# Reading a minibinder's interface with ribosomal protein bL21

The surface this binder covers is built mostly from beta strands. It offers a patch of valine and methionine side chains, bordered by tyrosines, polar and charged groups, and some exposed backbone. It belongs to the large ribosomal subunit protein bL21 from Actinomycetota, and the design facing it is an 83-residue minibinder.

Target sequence: MYAVITTGGKQYRVEPGQQLTVEKLVGDVGDTVDLRPVMVVDDAGDVTTGGELAGRSVSATITGHERGQHLRVFTYKNKSRQRKRRGHRQHHTIIRIGEI

Starting binder: GIFVEIKLLNFPNDPKRKRRIRREIRKIGRKIGREFMKLKKKEKAKKEMPFILSSGQRVALEIHLLRDKNGNIRVVILVEPLN

Predicted starting complex, target first:
Amino acid sequence: MYAVITTGGKQYRVEPGQQLTVEKLVGDVGDTVDLRPVMVVDDAGDVTTGGELAGRSVSATITGHERGQHLRVFTYKNKSRQRKRRGHRQHHTIIRIGEI
Amino acid sequence: GIFVEIKLLNFPNDPKRKRRIRREIRKIGRKIGREFMKLKKKEKAKKEMPFILSSGQRVALEIHLLRDKNGNIRVVILVEPLN
Repeated sequence: MYAVITTGGKQYRVEPGQQLTVEKLVGDVGDTVDLRPVMVVDDAGDVTTGGELAGRSVSATITGHERGQHLRVFTYKNKSRQRKRRGHRQHHTIIRIGEI
Repeated sequence: GIFVEIKLLNFPNDPKRKRRIRREIRKIGRKIGREFMKLKKKEKAKKEMPFILSSGQRVALEIHLLRDKNGNIRVVILVEPLN
């Protein structure tokens, strides 16, 4: 049995007991979070998607947080105006999947 | 009919690129769905295969083929980067 969850603009295949790194979630280590499934495949190979998943959630426990690399981009144009692309430090959350 | 549904796993959030990938994979899904439609007794099947997108990116495809009680074919394709 597995699910596809969506969080932080990304989709992940997950199984019960799996640990994975996702985009930052709010919460402390040890907190339980509910994730929204967009697909569930059961042990018989039956696939559930769309409105049939209404009210369904995938439980997970936060096991840690980590930070990503800092990225910075900026540009000068003819000394009349400075434009820069602001980099940002990405934070990730490590979770363990509970029940699906 | 044939209905294709695509899930892009672990792809960066780039809507324009995702739309192009979905369009490409949908063509594959329709072709495989038509082949499955001919196998009238089969209710479901699963296929796994590597694939190279037109961009050159390698992906793994996991393809679920499902026949509903109305005879419609659902093709659900999971797409995951292989590096």

The structures and binding effects described here may be plausible, but all are computed and none is measured. Each mutant is compared with the parent, meaning the best design so far, and a substitution carries forward only if it improves the prediction.

## The strands facing Val47, Thr49 and Tyr2

The first mutant, L66M, changes a leucine on the binder's third strand that rests against the target's Val47. When it is introduced, the complex is predicted to be tighter. Met66 leans on the same valine, so there is no new partner to credit, though the longer, more flexible side chain may settle against it more comfortably. This mutant becomes the parent.

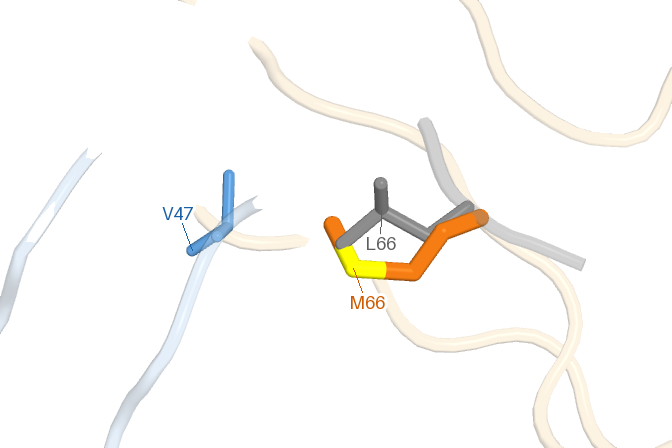
L66M beside the target's Val47, with the old side chain in gray, the new one in orange and the target in blue. Dashes in these pictures mark polar contacts in a single prediction; only those that persist from model to model count as bonds in the text.

On the binder's first strand, E5T replaces a glutamate that hydrogen bonds to the target's Thr49. The computed call is worse. Thr5 makes no lasting contact with the target. Threonine can form hydrogen bonds too, but it is probably too short to span this gap, and Glu5 stays.

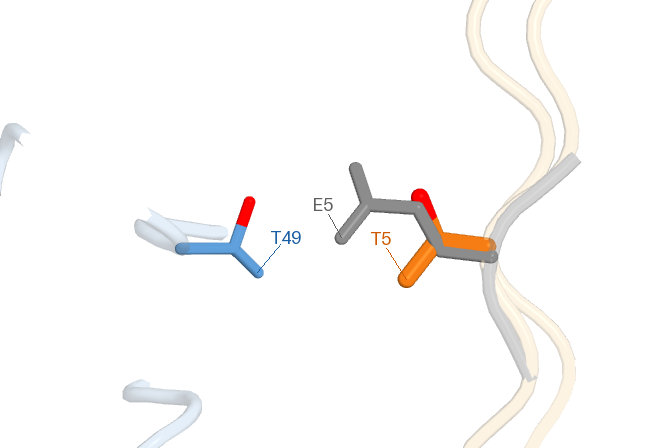
E5T with the target's Thr49.

H64L alters the third strand, where the binder's His64 hydrogen bonds to the target's Tyr2 and lies against Val41 and Val47. Predicted binding is impaired. Leu64 only grazes those residues and Met39. Elsewhere, the binder's Arg74 gains a hydrogen bond to the backbone of the target's Val47, while Glu5 loses its bond to Thr49. Leucine might seem a natural partner for valines, but it cannot bond to the tyrosine and apparently fits less well than the flat histidine ring.

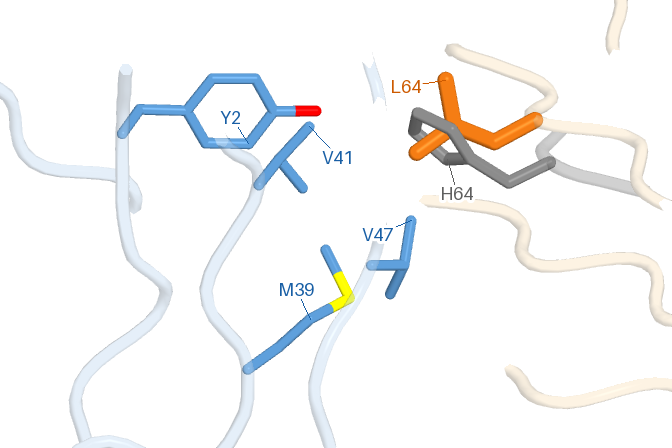
H64L among the target's Tyr2, Met39, Val41 and Val47.

E80A trims a glutamate on the binder's fourth strand that has no persistent contact with the target. The mutant is expected to bind on par with the parent. Ala80 makes no contact either, and although the binder's Leu78 now reaches the target's Val4, that brings no evident advantage. The parent keeps Glu80.

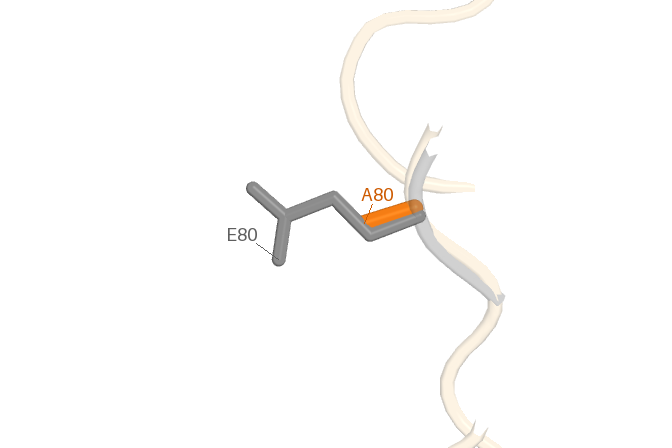
E80A, with no target residue near enough to be drawn.

H64M returns to the binder histidine that links the target's Tyr2 with Val41 and Val47. Relative to the parent, it is predicted to be detrimental. Met64 merely brushes Tyr2 and Val47, and the binder's Arg74 again finds the Val47 backbone without making up the difference. A flexible hydrophobic chain seems no substitute for a ring that both packs and hydrogen bonds.

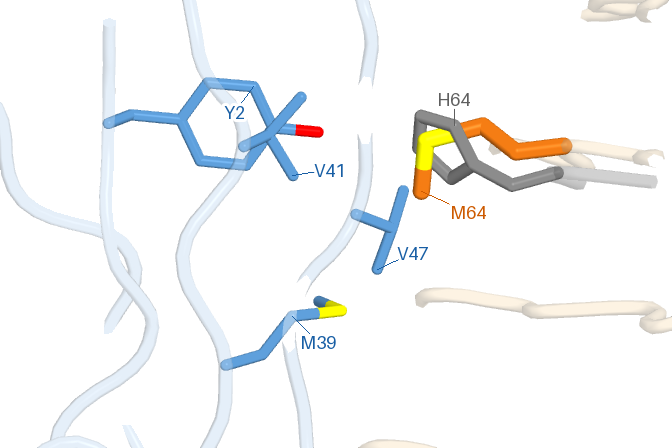
H64M with the target's Tyr2, Met39, Val41 and Val47.

## The patch around Met39

K7N changes a lysine on the binder's first strand that lies across the target's Val38 and Met39. With this substitution, the modelled complex is weaker. Asn7 hardly reaches either residue, although the binder's Glu5 settles against the target's Thr49. Lysine has a long hydrocarbon stem beneath its charge, and that stem probably supplies nonpolar surface that a short amide cannot.

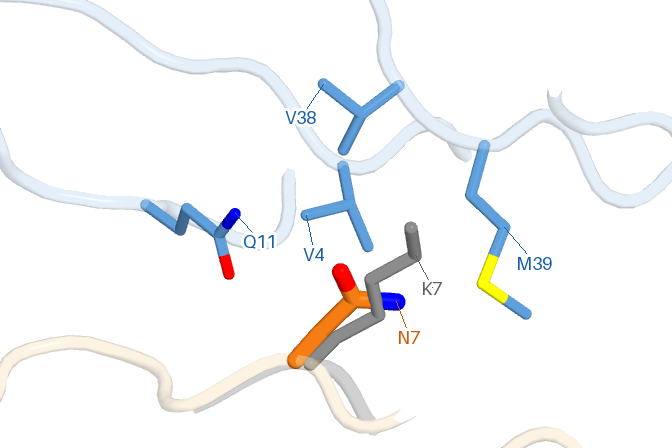
K7N near the target's Val4, Gln11, Val38 and Met39.

K7F puts an aromatic ring in place of the same lysine over Val38 and Met39. Here the prediction comes out better. Phe7 keeps both contacts and extends to the target's Thr49, while the backbone of the binder's Leu8 gains a hydrogen bond to the target's Gln11. Taken with the asparagine result, this suggests that the position rewards broad nonpolar coverage. K7F joins L66M in the parent.

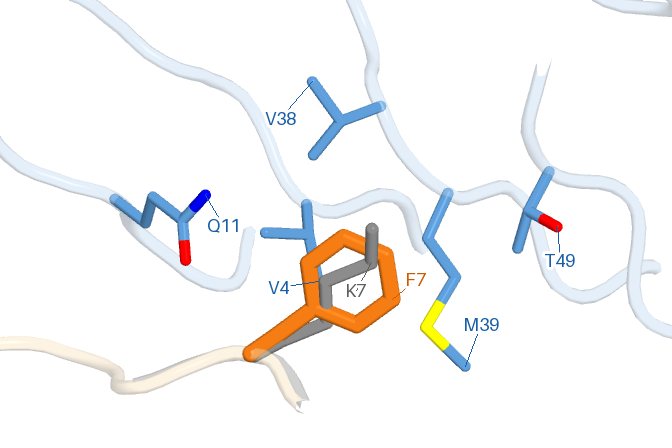
K7F with the target's Val4, Gln11, Val38, Met39 and Thr49.

L78Y introduces an aromatic ring on the fourth strand, where the binder's Leu78 sits against the target's Tyr2 and Met39. This mutant is predicted to bind far more loosely than the parent. No reliable bound arrangement emerges, so there are no new contacts to interpret. One plausible explanation is that the space fits a leucine but cannot take a longer, rigid ring tipped with a hydroxyl. Leu78 stays.

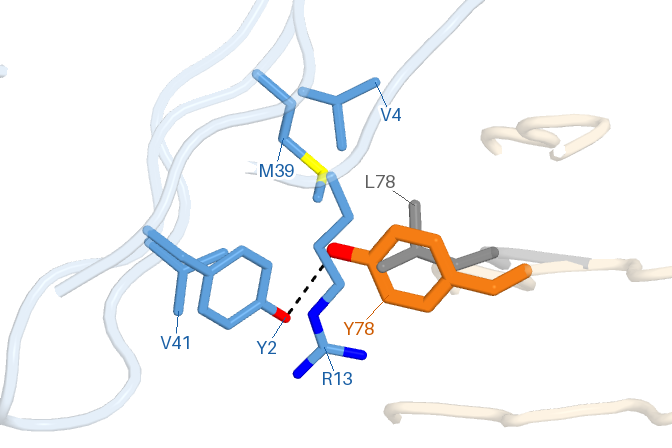
L78Y with the target's Tyr2, Val4, Arg13, Met39 and Val41.

## The loops and the rim

S54K places a positive charge in a binder loop, at a serine with no regular partner on the target. It is predicted to be neutral for binding. Lys54 finds no partner either, presumably because the loop lies away from the interface, and the substitution is not kept.

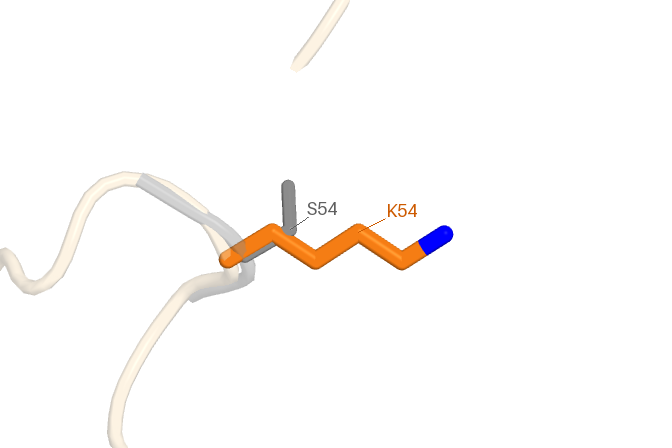
S54K, with no target residue close enough to show.

N10I changes the loop just after the binder's first strand, where Asn10 shares a backbone-to-backbone hydrogen bond with the target's Gln11. With isoleucine in place, the predicted complex is about as tight as before. The bond survives, and the binder's Leu78 picks up the target's Val4. A contact made through the main chain can plausibly tolerate quite different side chains. The parent retains Asn10.

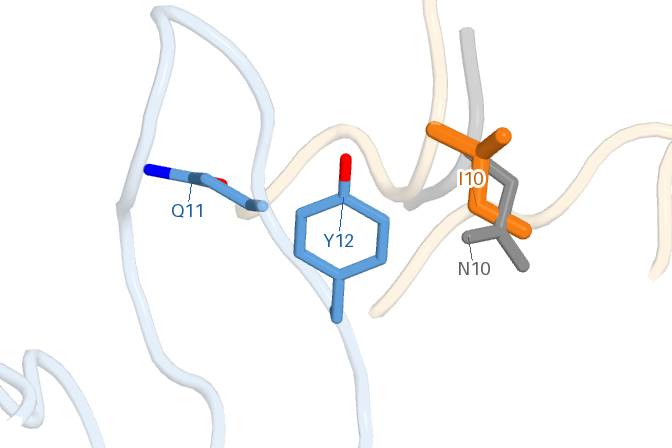
N10I beside the target's Gln11 and Tyr12.

On the binder's second strand, K44H replaces a lysine that forms a salt bridge with the target's Asp46 and hydrogen bonds to the backbone of Ala44. The computed verdict is worse. His44 holds neither interaction, and a new contact between the binder's Asn13 and the target's Gly9 does not compensate. Histidine is shorter and mostly uncharged at neutral pH, so it likely lacks both the reach and the charge for this site.

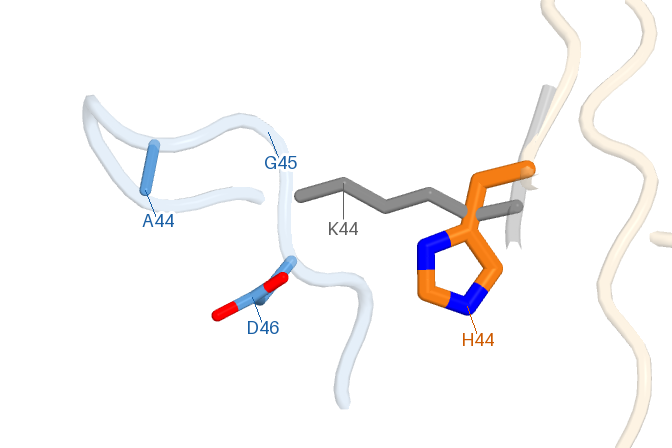
K44H with the target's Ala44, Gly45 and Asp46.

E80A comes up again, now in a parent carrying Phe7, where the binder's Glu80 still has no stable contact with the target. Predicted binding is improved. Ala80 remains out of contact, but other binder residues draw in, with Glu62 against the target's Tyr2, His64 against Met39 and Leu78 against Val4. Removing the glutamate may let the sheet seat more closely, though the contacts do not explain why this helps now and was neutral earlier. E80A is carried forward with L66M and K7F.

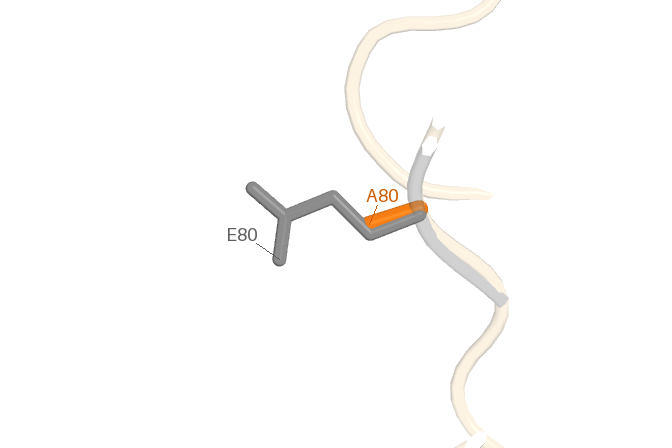
E80A, shown without target residues because none lies close enough.

## The stretch along Lys10 and Gln11

P12D replaces a binder loop proline that only skims the target's Lys10. The mutant is expected to bind about as well as the parent. Asp12 does form a salt bridge with Lys10, but an exposed ion pair competes with water, and losing proline may loosen the loop. Either effect could cancel the gain, and Pro12 stays.

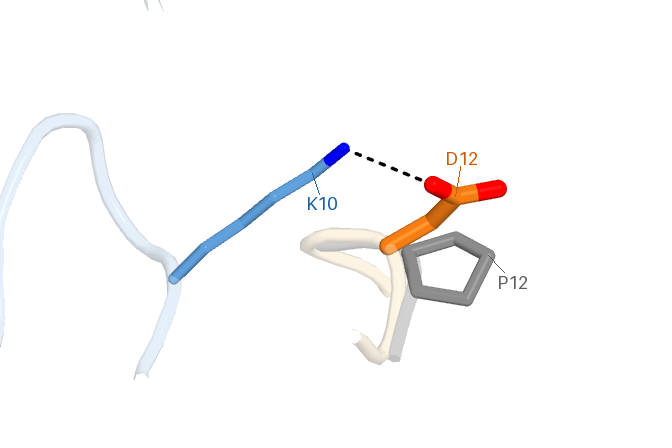
P12D next to the target's Lys10.

L8T changes the first-strand leucine whose backbone hydrogen bonds to the target's Gln11. Compared with the parent, it is predicted to harm binding. Thr8 is left with only a glancing contact to Gln11. Farther away, the binder's Glu62 loses its packing against Tyr2 and its salt bridge to Arg13 on the target, and His64 slips off Val41, although Asn13 gains a contact with Gly9. Side chains alternate sides along a strand, so with Phe7 and Leu9 facing the target, Leu8 probably points into the binder and supports the sheet from behind.

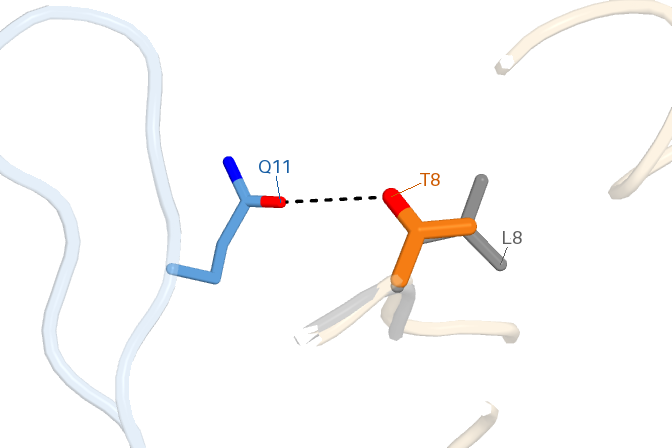
L8T beside the target's Gln11.

L8D puts an aspartate at that same position, whose main chain bonds to Gln11. Once it is introduced, the modelled complex is weaker. This time the hydrogen bond persists, so the interface contacts do not account for the result. Both replacements are smaller and more polar than leucine, which fits the idea that the binder's own core needs a hydrophobic residue here.

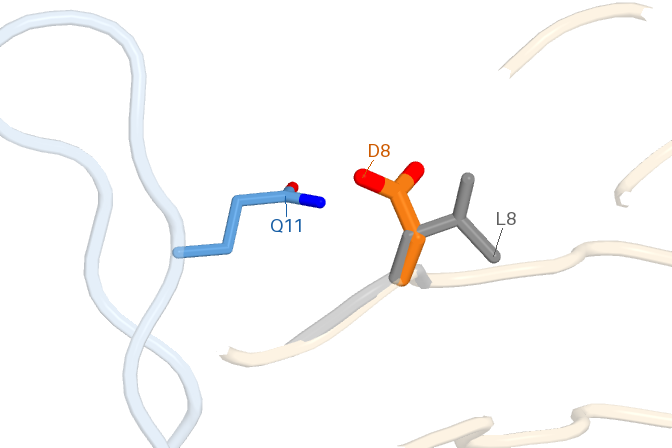
L8D with the target's Gln11.

## Between Tyr2 and the valines

H64N swaps in an amide for the binder's His64, which in this parent hydrogen bonds to the target's Tyr2 and nestles against Met39, Val41 and Val47. Predicted binding is severely impaired. Asn64 retains only the contact with Val47. Asparagine can sometimes mimic a histidine hydrogen bond, but here it seems too small to reach the tyrosine or fill the site. As with leucine and methionine, offering part of histidine's chemistry appears insufficient.

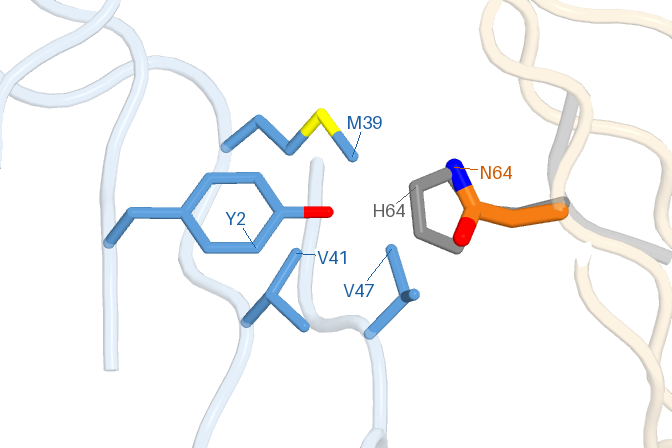
H64N among the target's Tyr2, Met39, Val41 and Val47.

## The whole interface

The best design is K7F+L66M+E80A. It is predicted to bind far better than the starting design, and its interface is modelled with confidence.

Final binder: GIFVEIFLLNFPNDPKRKRRIRREIRKIGRKIGREFMKLKKKEKAKKEMPFILSSGQRVALEIHLMRDKNGNIRVVILVAPLN

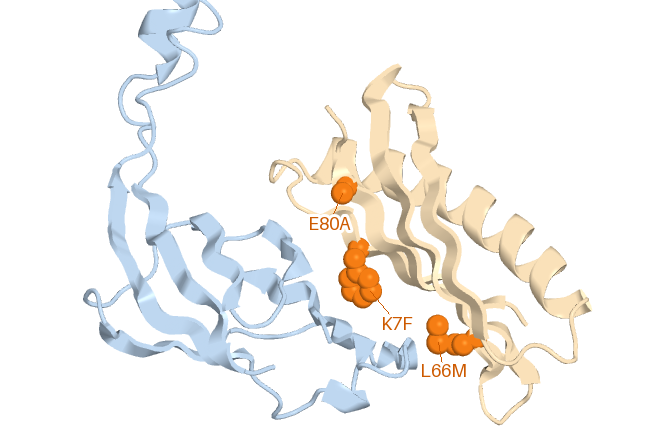
The final complex, with the target in pale blue, the binder in pale orange and the side chains of K7F+L66M+E80A as orange spheres.

The predictions favor a binder sheet that covers the target's nonpolar patch with well-sized hydrophobic side chains. That means phenylalanine at binder position 7 over Val38, Met39 and Thr49, methionine at 66 against Val47, and leucine at 78 against Val4 and Met39. The binder's Leu9 and Val76 complete this surface, though neither is varied here.

They also favor polar groups with the reach and shape to meet their partners: histidine at binder position 64 for the target's Tyr2 and the neighboring valines, lysine at 44 for Asp46 and the Ala44 backbone, and glutamate at 5 for Thr49. Leucine at 8 and alanine at 80 seem to help indirectly, the latter only in the parent that has Phe7. The loop substitutions at 10, 12 and 54 make little predicted difference, even when one adds a salt bridge.

The changes the predictions argue against are shorter polar side chains at binder positions 5, 7 and 44, a polar residue at 8, tyrosine at 78, and replacements for His64, above all asparagine.